# Fitting a minibinder to an integrase, substitution by substitution

An arginine sits just past the end of a helix in an integrase from Enterobacteriaceae, our target. Arginine is a versatile residue: its tip carries a positive charge, while its long stem can lie against nonpolar groups.

The target sequence: MSIKKRPDGKWLVDIRPDGRNGKRVRRLFLLKREAENFIRYTKWPAKKTKPTITIKLAFECYTLHEACEIWWRLVGHTKINAETEKRQLEKTIRQMRNPYIRDVNYEILTVFIASRLHAGNKYISVRRDIYRLSGMFTELVKEGKLDTNPLNKVGVLIKQVSESVVLDWAENAGLKPKGSGK

The starting design, a 94-residue minibinder: GADYAQALFVFQEIEANEGSQSEAQIKDYAKRIIKILKETTNKSSQRVMIDAIKLMDDPKVARSVALDAINSTEDEDVKKEASALYDKLYKLSQ

Folding the sequences together gives this model.
């Protein structure tokens, strides 16, 4: 019936999904949204097309910002220059408008690259931002939070794509270059 | 997948012209925002379009677009965001 943040930063769900005479269900989650999604899937008998107490919550329902916060708690805070790395990740996520992980794909990356070059950023700098984001996903996979890195294949493809091809694509998509980012 | 890329492209065009939007551009932006909202079920795309409304230079038109957005989405979180934006713009437009 409620979500409570514990002192350790985890979110406790404590509910009776089958009504006040039903079994009590208690689960811990790293994110508030995980806890909210769990309640949404389990609170009504009419919504029990999946009657198991453990509803698999797909990590791809998280936004990039939420993924970054999990990454920070698990491993990011221990890195050399940790605060700078987090700040750069947050900037990149904001520039991508914080999509859900499931929406991250090659097309979104080409638009992102084109818009950064249009703003006058150098291609090498934009590639570095993408590799940093991919590194975050790789670490989340290693921590068991994500099955695959959605940027593993796109990272290889980006190495093969020249700056001129991306700029041509951006012009065909209607983006106007503001300055050459040779 | 292309839905989100198109939404991001539209957002960035509106953002680039923030503060210098003509009346014709504002009308065009309004149409493109609502078109995307009606055509996509992609939540990320819809949220980008709600953010785009915030960048429109005419708060009266933005308010009208926010109202249309409430009626153009079936996603309850997006409806809530659009409703909150509408209420804010309503106060600014009085």
């Amino acid at each position: 019936m409620s979500i409570k943040k514990r002192p350790d930063g985890k979110w406790l769900v404590d509910i009776r999904p089958d009504g006040r005479n039903g079994k009590r269900v208690r689960r811990l989650f790293l994110l508030k949204r995980e806890a909210e999604n769990f309640i949404r899937y389990t609170k009504w008998p009419a919504k029990k097309t999946k009657p198991t107490i453990t509803i698999k919550l797909a990590f791809e329902c998280y936004t990039l910002h939420e993924a970054c916060e999990i990454w920070w708690r698990l491993v990011g805070h221990t890195k050399i220059n940790a605060e700078t790395e987090k700040r750069q990740l947050e900037k990149t996520i904001r520039q991508m408008r914080n999509p859900y992980i499931r929406d991250v794909n090659y097309e979104i990356l080409t638009v992102f690259i084109a818009s950064r070059l249009h703003a006058g950023n150098k291609y090498i700098s934009v590639r570095r931002d993408i590799y940093r984001l991919s590194g975050m996903f790789t670490e989340l996979v290693k921590e068991g939070k994500l099955d695959t890195n959605p940027l593993n294949k796109v990272g290889v493809l980006i190495k093969q794509v020249s700056e001129s091809v991306v700029l041509d694509w951006a012009e065909n998509a209607g983006l106007k270059p503001k300055g050459s980012g040779k | 997948g292309a839905d989100y890329a198109q939404a991001l492209f539209v957002f960035q065009e509106i953002e680039a012209n923030e503060g210098s939007q003509s009346e014709a551009q504002i009308k065009d932006y309004a149409k493109r925002i609502i078109k995307i909202l009606k055509e996509t079920t992609n939540k990320s795309s819809q949220r980008v379009m709600i953010d785009a409304i915030k960048l429109m230079d005419d708060p009266k038109v933005a308010r009208s677009v926010a109202l249309d957005a409430i009626n153009s989405t079936e996603d309850e979180d997006v409806k809530k965001e659009a409703s909150a934006l509408y209420d804010k713009l309503y106060k600014l437009s009085q």

Nothing here has been measured, and every structure and effect on binding is a model's prediction. Each variant is made from the best design so far, called the template. The first template is the starting design, which the model cannot place on the target with confidence.

## 1. What does Gln25Glu do?

Gln25Glu is predicted to be harmless, but no improvement. It adds a negative charge to the binder's second helix, and the binder still has no reliable position on the target. The template stays as it is.

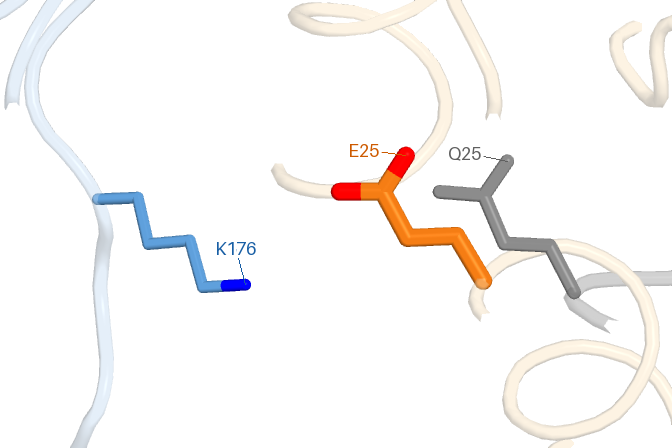
Gln25Glu near target Lys176, with the old side chain in gray, the new one in orange and the target's residues in blue. Each close-up shows one of several predicted models, with close polar atoms joined by dashes; a bond that most other predictions lack is treated as absent in the text.

## 2. How does Leu8Met + Gln25Glu fare?

This pair is predicted to bind better and becomes the template. The binder now takes a definite pose, with Met8, in its first helix, resting against target Arg97 and Val111. Binder Glu25 makes no consistent contact.

Since Gln25Glu alone changes little, Leu8Met makes the difference in this background. Perhaps the flexible, nonpolar methionine helps the helix settle against the valine and the arginine's stem.

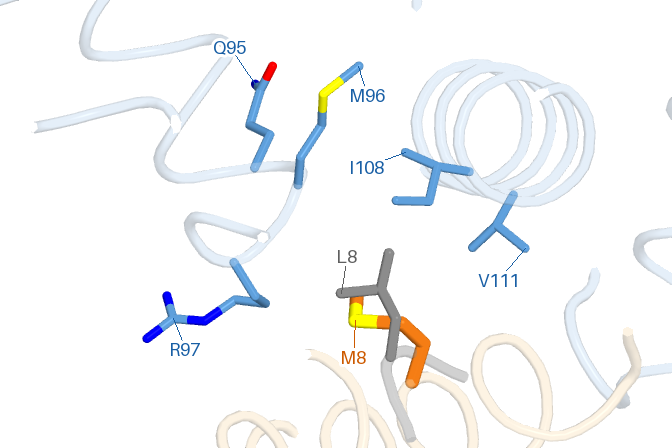
Leu8Met with target Gln95, Met96, Arg97, Ile108 and Val111.

## 3. What happens with Asp51Ser?

The predicted effect is negative, and the substitution is dropped. Asp51, in the binder's third helix, forms a salt bridge with target Arg97. Serine is shorter and uncharged, and with it the pose becomes uncertain, suggesting that the charge pair helps locate the binder.

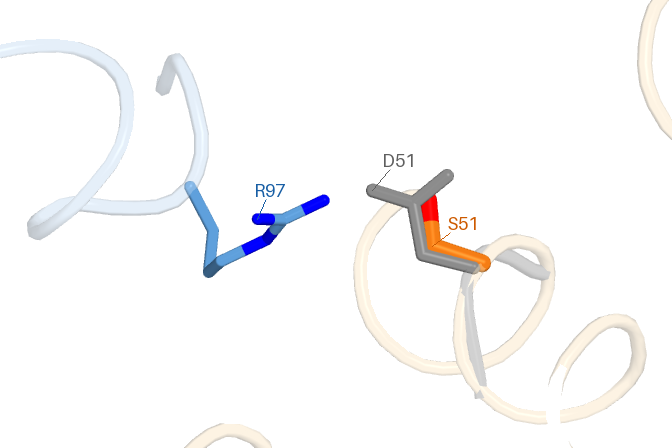
Asp51Ser laid onto the template's pose, beside target Arg97.

## 4. Does Ser45Met matter?

Ser45Met is predicted to be helpful and is carried forward. Neither side chain at this third-helix position touches the target steadily. Elsewhere, binder Ala5 gains contact with target Trp169, and binder Asp3 comes up against target Glu107 despite their like charges.

These contacts do not clearly explain the gain. Methionine favors helices more than serine does, so the effect may be indirect.

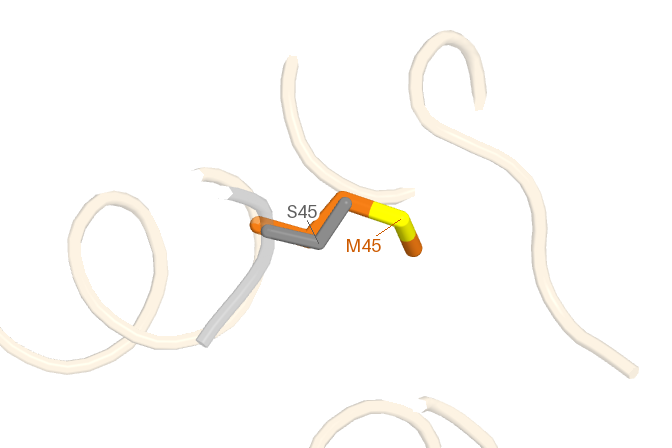
Ser45Met, with no target residue close enough to draw.

## 5. What about Ala5Met?

This variant is predicted to bind far worse and is set aside. Position 5, in the binder's first helix, keeps its backbone hydrogen bond to target Glu107 but trades contact with Trp169 for Val111 and Ala173. Meanwhile, binder Phe9 loses target Val111 and Ala170, and binder Glu13 loses target Lys176. The longer side chain seems to gain contacts at its neighbors' expense.

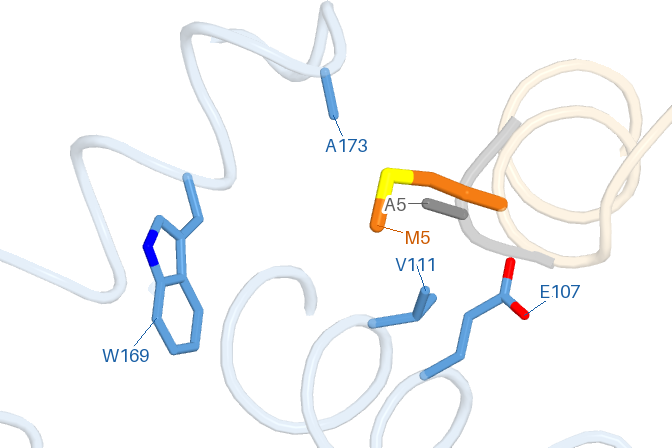
Ala5Met among target Glu107, Val111, Trp169 and Ala173.

## 6. What does reversing a charge with Glu13Lys do?

The predicted effect is about neutral, so the template is unchanged. Glu13, in the binder's first helix, lies against target Lys176, whereas lysine only grazes Ala173, Gly174 and Leu175.

The pose also shifts. Binder Tyr4 gains a hydrogen bond to the backbone of target Arg97 and contacts with Pro99 and Asp103. Binder Asp3 stops packing against target Glu107, and binder Ala5 loses its hydrogen bond to Glu107 and its contact with Trp169. The gains and losses may roughly cancel.

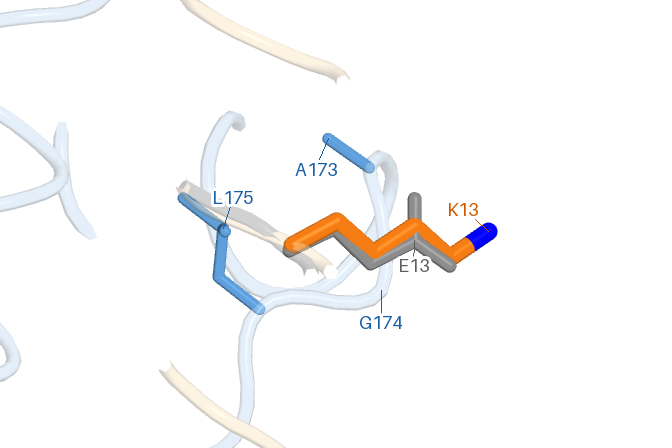
Glu13Lys near target Ala173, Gly174 and Leu175, with the old binder laid onto the new pose.

## 7. How does Tyr4Met + Phe9Asn compare?

The pair is predicted to be very harmful and is not kept. In the template, binder Tyr4 hydrogen-bonds to the backbone of target Met96, touches Ile108 and bonds to Glu107 through its own backbone. Binder Phe9 covers target Val111, Ala170 and the stretch from Ala173 to Leu175.

With both rings gone from the first helix, no dependable pose remains. This variant cannot tell us which loss matters more.

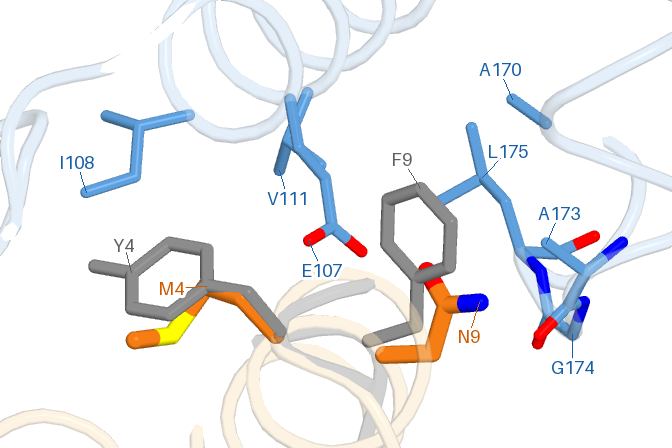
Tyr4Met + Phe9Asn laid onto the template's pose, with target residues including Glu107, Ile108, Val111 and Leu175.

## 8. What comes of Gln12Asn?

Gln12Asn is predicted to bind better, giving a new template. Shortening this first-helix amide by one carbon replaces a hydrogen bond to target Ser115 with simple packing.

The pose shifts, and binder Tyr4 gains the backbone of target Arg97 along with Pro99 and Asp103, while binder Asp3 and Ala5 lose the same contacts as in variant 6. That similar rearrangement brought no net benefit, so these contacts alone do not explain the improvement.

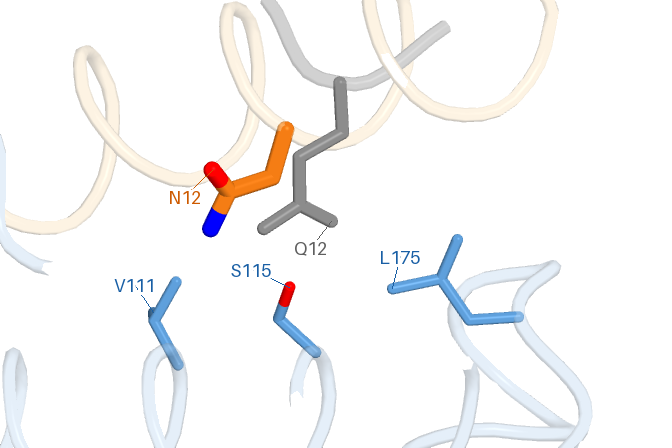
Gln12Asn with target Val111, Ser115 and Leu175.

## 9. What is the effect of Tyr4Leu?

The predicted effect is strongly negative, and tyrosine stays. Binder Tyr4 now hydrogen-bonds to the backbones of target Met96 and Arg97 while nestling against Pro99, Asp103 and Ile108. With leucine, the model no longer places the binder reliably, probably because that side chain has neither the ring's reach nor a hydroxyl.

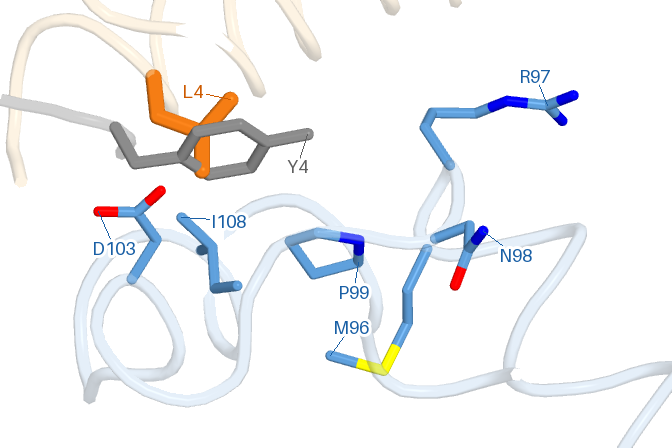
Tyr4Leu with target Met96, Arg97, Asn98, Pro99, Asp103 and Ile108.

## 10. What does Met8Leu change?

Met8Leu is predicted to be helpful, so the original residue returns to the template. Both side chains touch target Met96 and Val111, but leucine contacts Arg97 where methionine reaches Phe112.

This reverses the preference seen in variant 2. The binder has since gained Met45 and Asn12 and shifted its pose, so the best nonpolar shape here seems to depend on its surroundings.

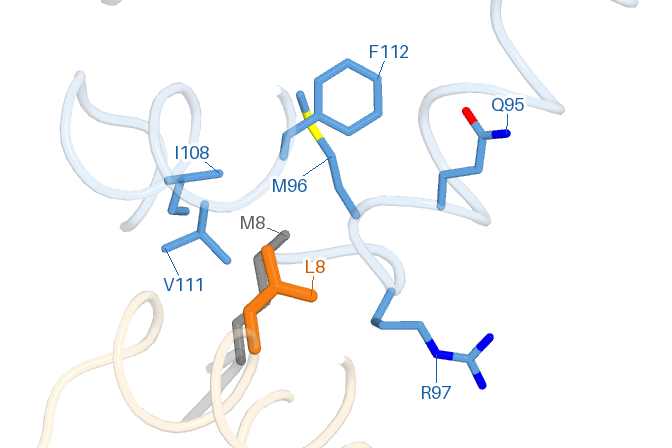
Met8Leu with target residues including Met96, Arg97, Val111 and Phe112.

## 11. How does Asn42Asp turn out?

Asn42Asp is predicted to be harmful and is discarded. Asn42, in a binder loop, leans on target Tyr100 and hydrogen-bonds to Asp103. Aspartate has a similar shape, but lacks the amide donor and brings a negative charge close to Asp103. Repulsion plausibly explains why the pose shifts and binder Ser44 loses its hydrogen bond to the backbone of target Asn98.

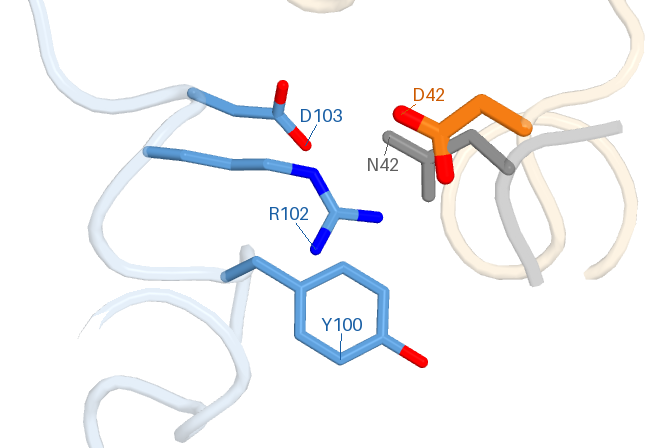
Asn42Asp beside target Tyr100, Arg102 and Asp103.

## 12. Where does Phe9Ala + Ser44Pro lead?

The predicted effect is positive, and both substitutions join the template. Binder Ala9 retains target Val111 but gives up the ring's contacts with Trp169, Ala173, Gly174 and Leu175. In the third helix, binder Pro44 loses serine's hydrogen bond to target Asn98, keeps Tyr100 and adds Pro99. Binder Glu13 also picks up target Gly174.

Proline's ring may suit the two rings on the target's loop, though neither substitution can be credited alone.

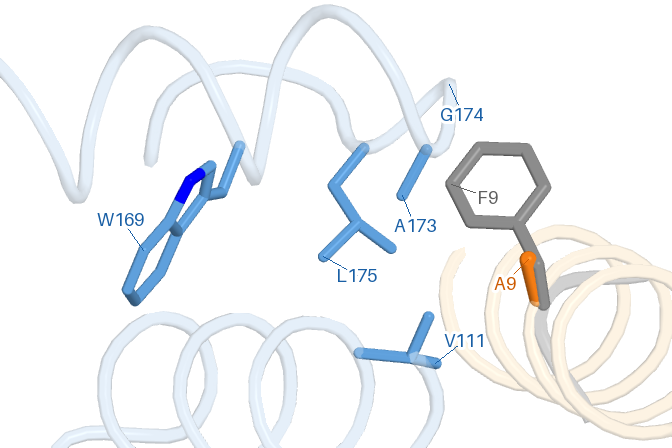
Phe9Ala with target Val111, Trp169, Ala173, Gly174 and Leu175.

## 13. What does Tyr4Met do on its own?

This variant is predicted to bind far worse, leaving the template as it is. The model finds no convincing pose without binder Tyr4's hydrogen bonds to target Met96 and Arg97 and its packing against Pro99, Asp103 and Ile108. As with leucine, nonpolar bulk alone appears insufficient.

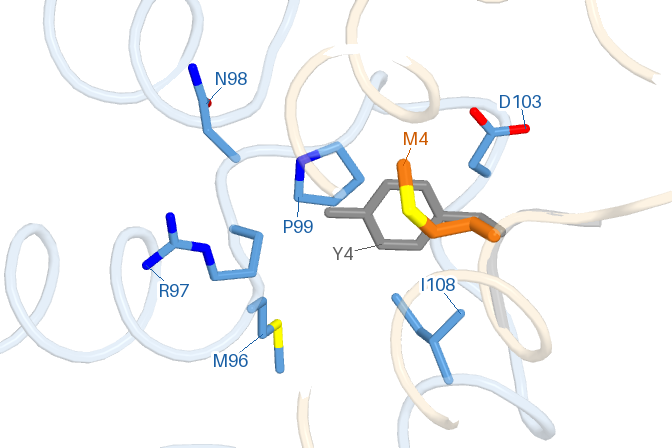
Tyr4Met laid onto the template's pose, with target residues including Met96, Arg97, Pro99 and Asp103.

## 14. How does the design respond to Ala5His?

Ala5His is predicted to be very harmful and is dropped. The methyl group of binder Ala5 sits against target Glu107 and Ile108, and histidine leaves the pose unresolved. Taken with Ala5Met, this suggests there is little room here.

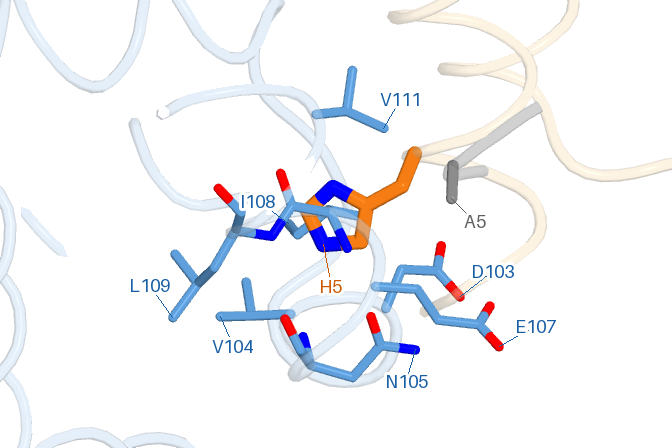
Ala5His laid onto the template's pose, with target residues including Asp103, Glu107, Ile108 and Val111.

## 15. What happens with Tyr4Leu + Ala5Lys?

The predicted effect is strongly negative, and neither substitution is kept. The binder loses Tyr4's bonds to the target backbone and gains a long, charged side chain where Ala5 meets target Glu107 and Ile108. No reliable pose emerges. Tyr4Leu was already very damaging in an earlier template, so lysine's share is unknown.

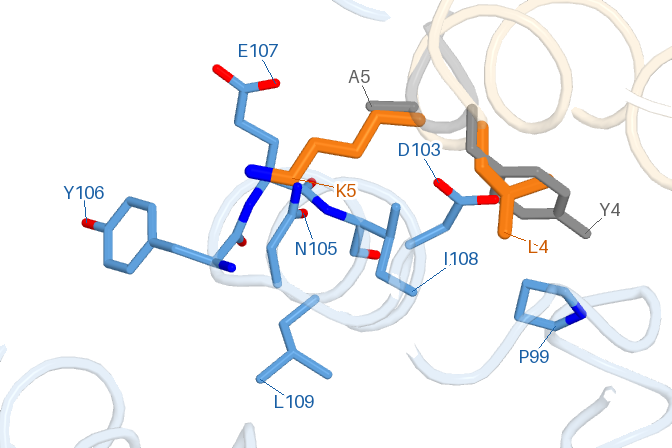
Tyr4Leu + Ala5Lys laid onto the template's pose, with target residues including Pro99, Asp103, Glu107 and Ile108.

## What does this target want from a binder?

The best design is variant 12, which carries Phe9Ala + Gln12Asn + Gln25Glu + Ser44Pro + Ser45Met. It is predicted to bind far better than the start, with a confidently modelled interface.

Its sequence: GADYAQALAVFNEIEANEGSQSEAEIKDYAKRIIKILKETTNKPMQRVMIDAIKLMDDPKVARSVALDAINSTEDEDVKKEASALYDKLYKLSQ

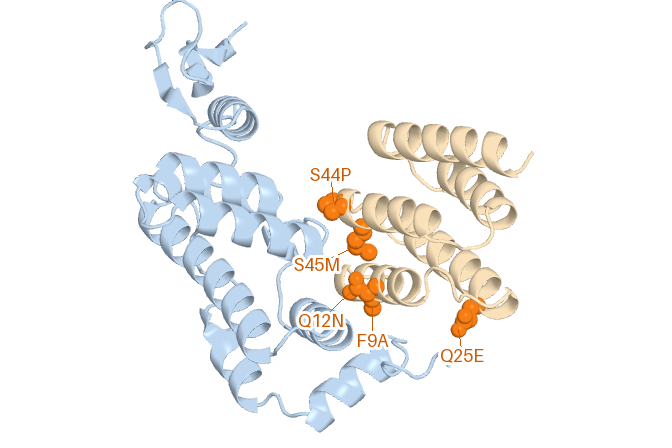
The final complex, with the target in pale blue, the binder in pale orange and side chains that differ from the start as orange spheres.

The predictions favor an interface built on the binder's first helix. Position 4 wants tyrosine, whose ring packs while its hydroxyl can reach the backbone of target Met96 and Arg97. Position 5 wants a small residue such as alanine. Position 8 suits a nonpolar side chain against target Met96, Arg97 and Val111, with leucine preferred in the later setting. At position 12, asparagine is favored over glutamine beside target Ser115.

Further along, the predictions favor binder Asp51 paired with target Arg97, and a neutral amide at position 42 facing target Asp103. Binder Met45 seems to help indirectly, while Ala9 and Pro44 are supported only as a pair. Binder Glu25 ends up in a salt bridge with target Lys176, though its value in that pose is untested.

The changes to avoid, by these predictions, are replacing Tyr4 with leucine or methionine, enlarging Ala5, removing the charge at position 51 and putting an acid at position 42.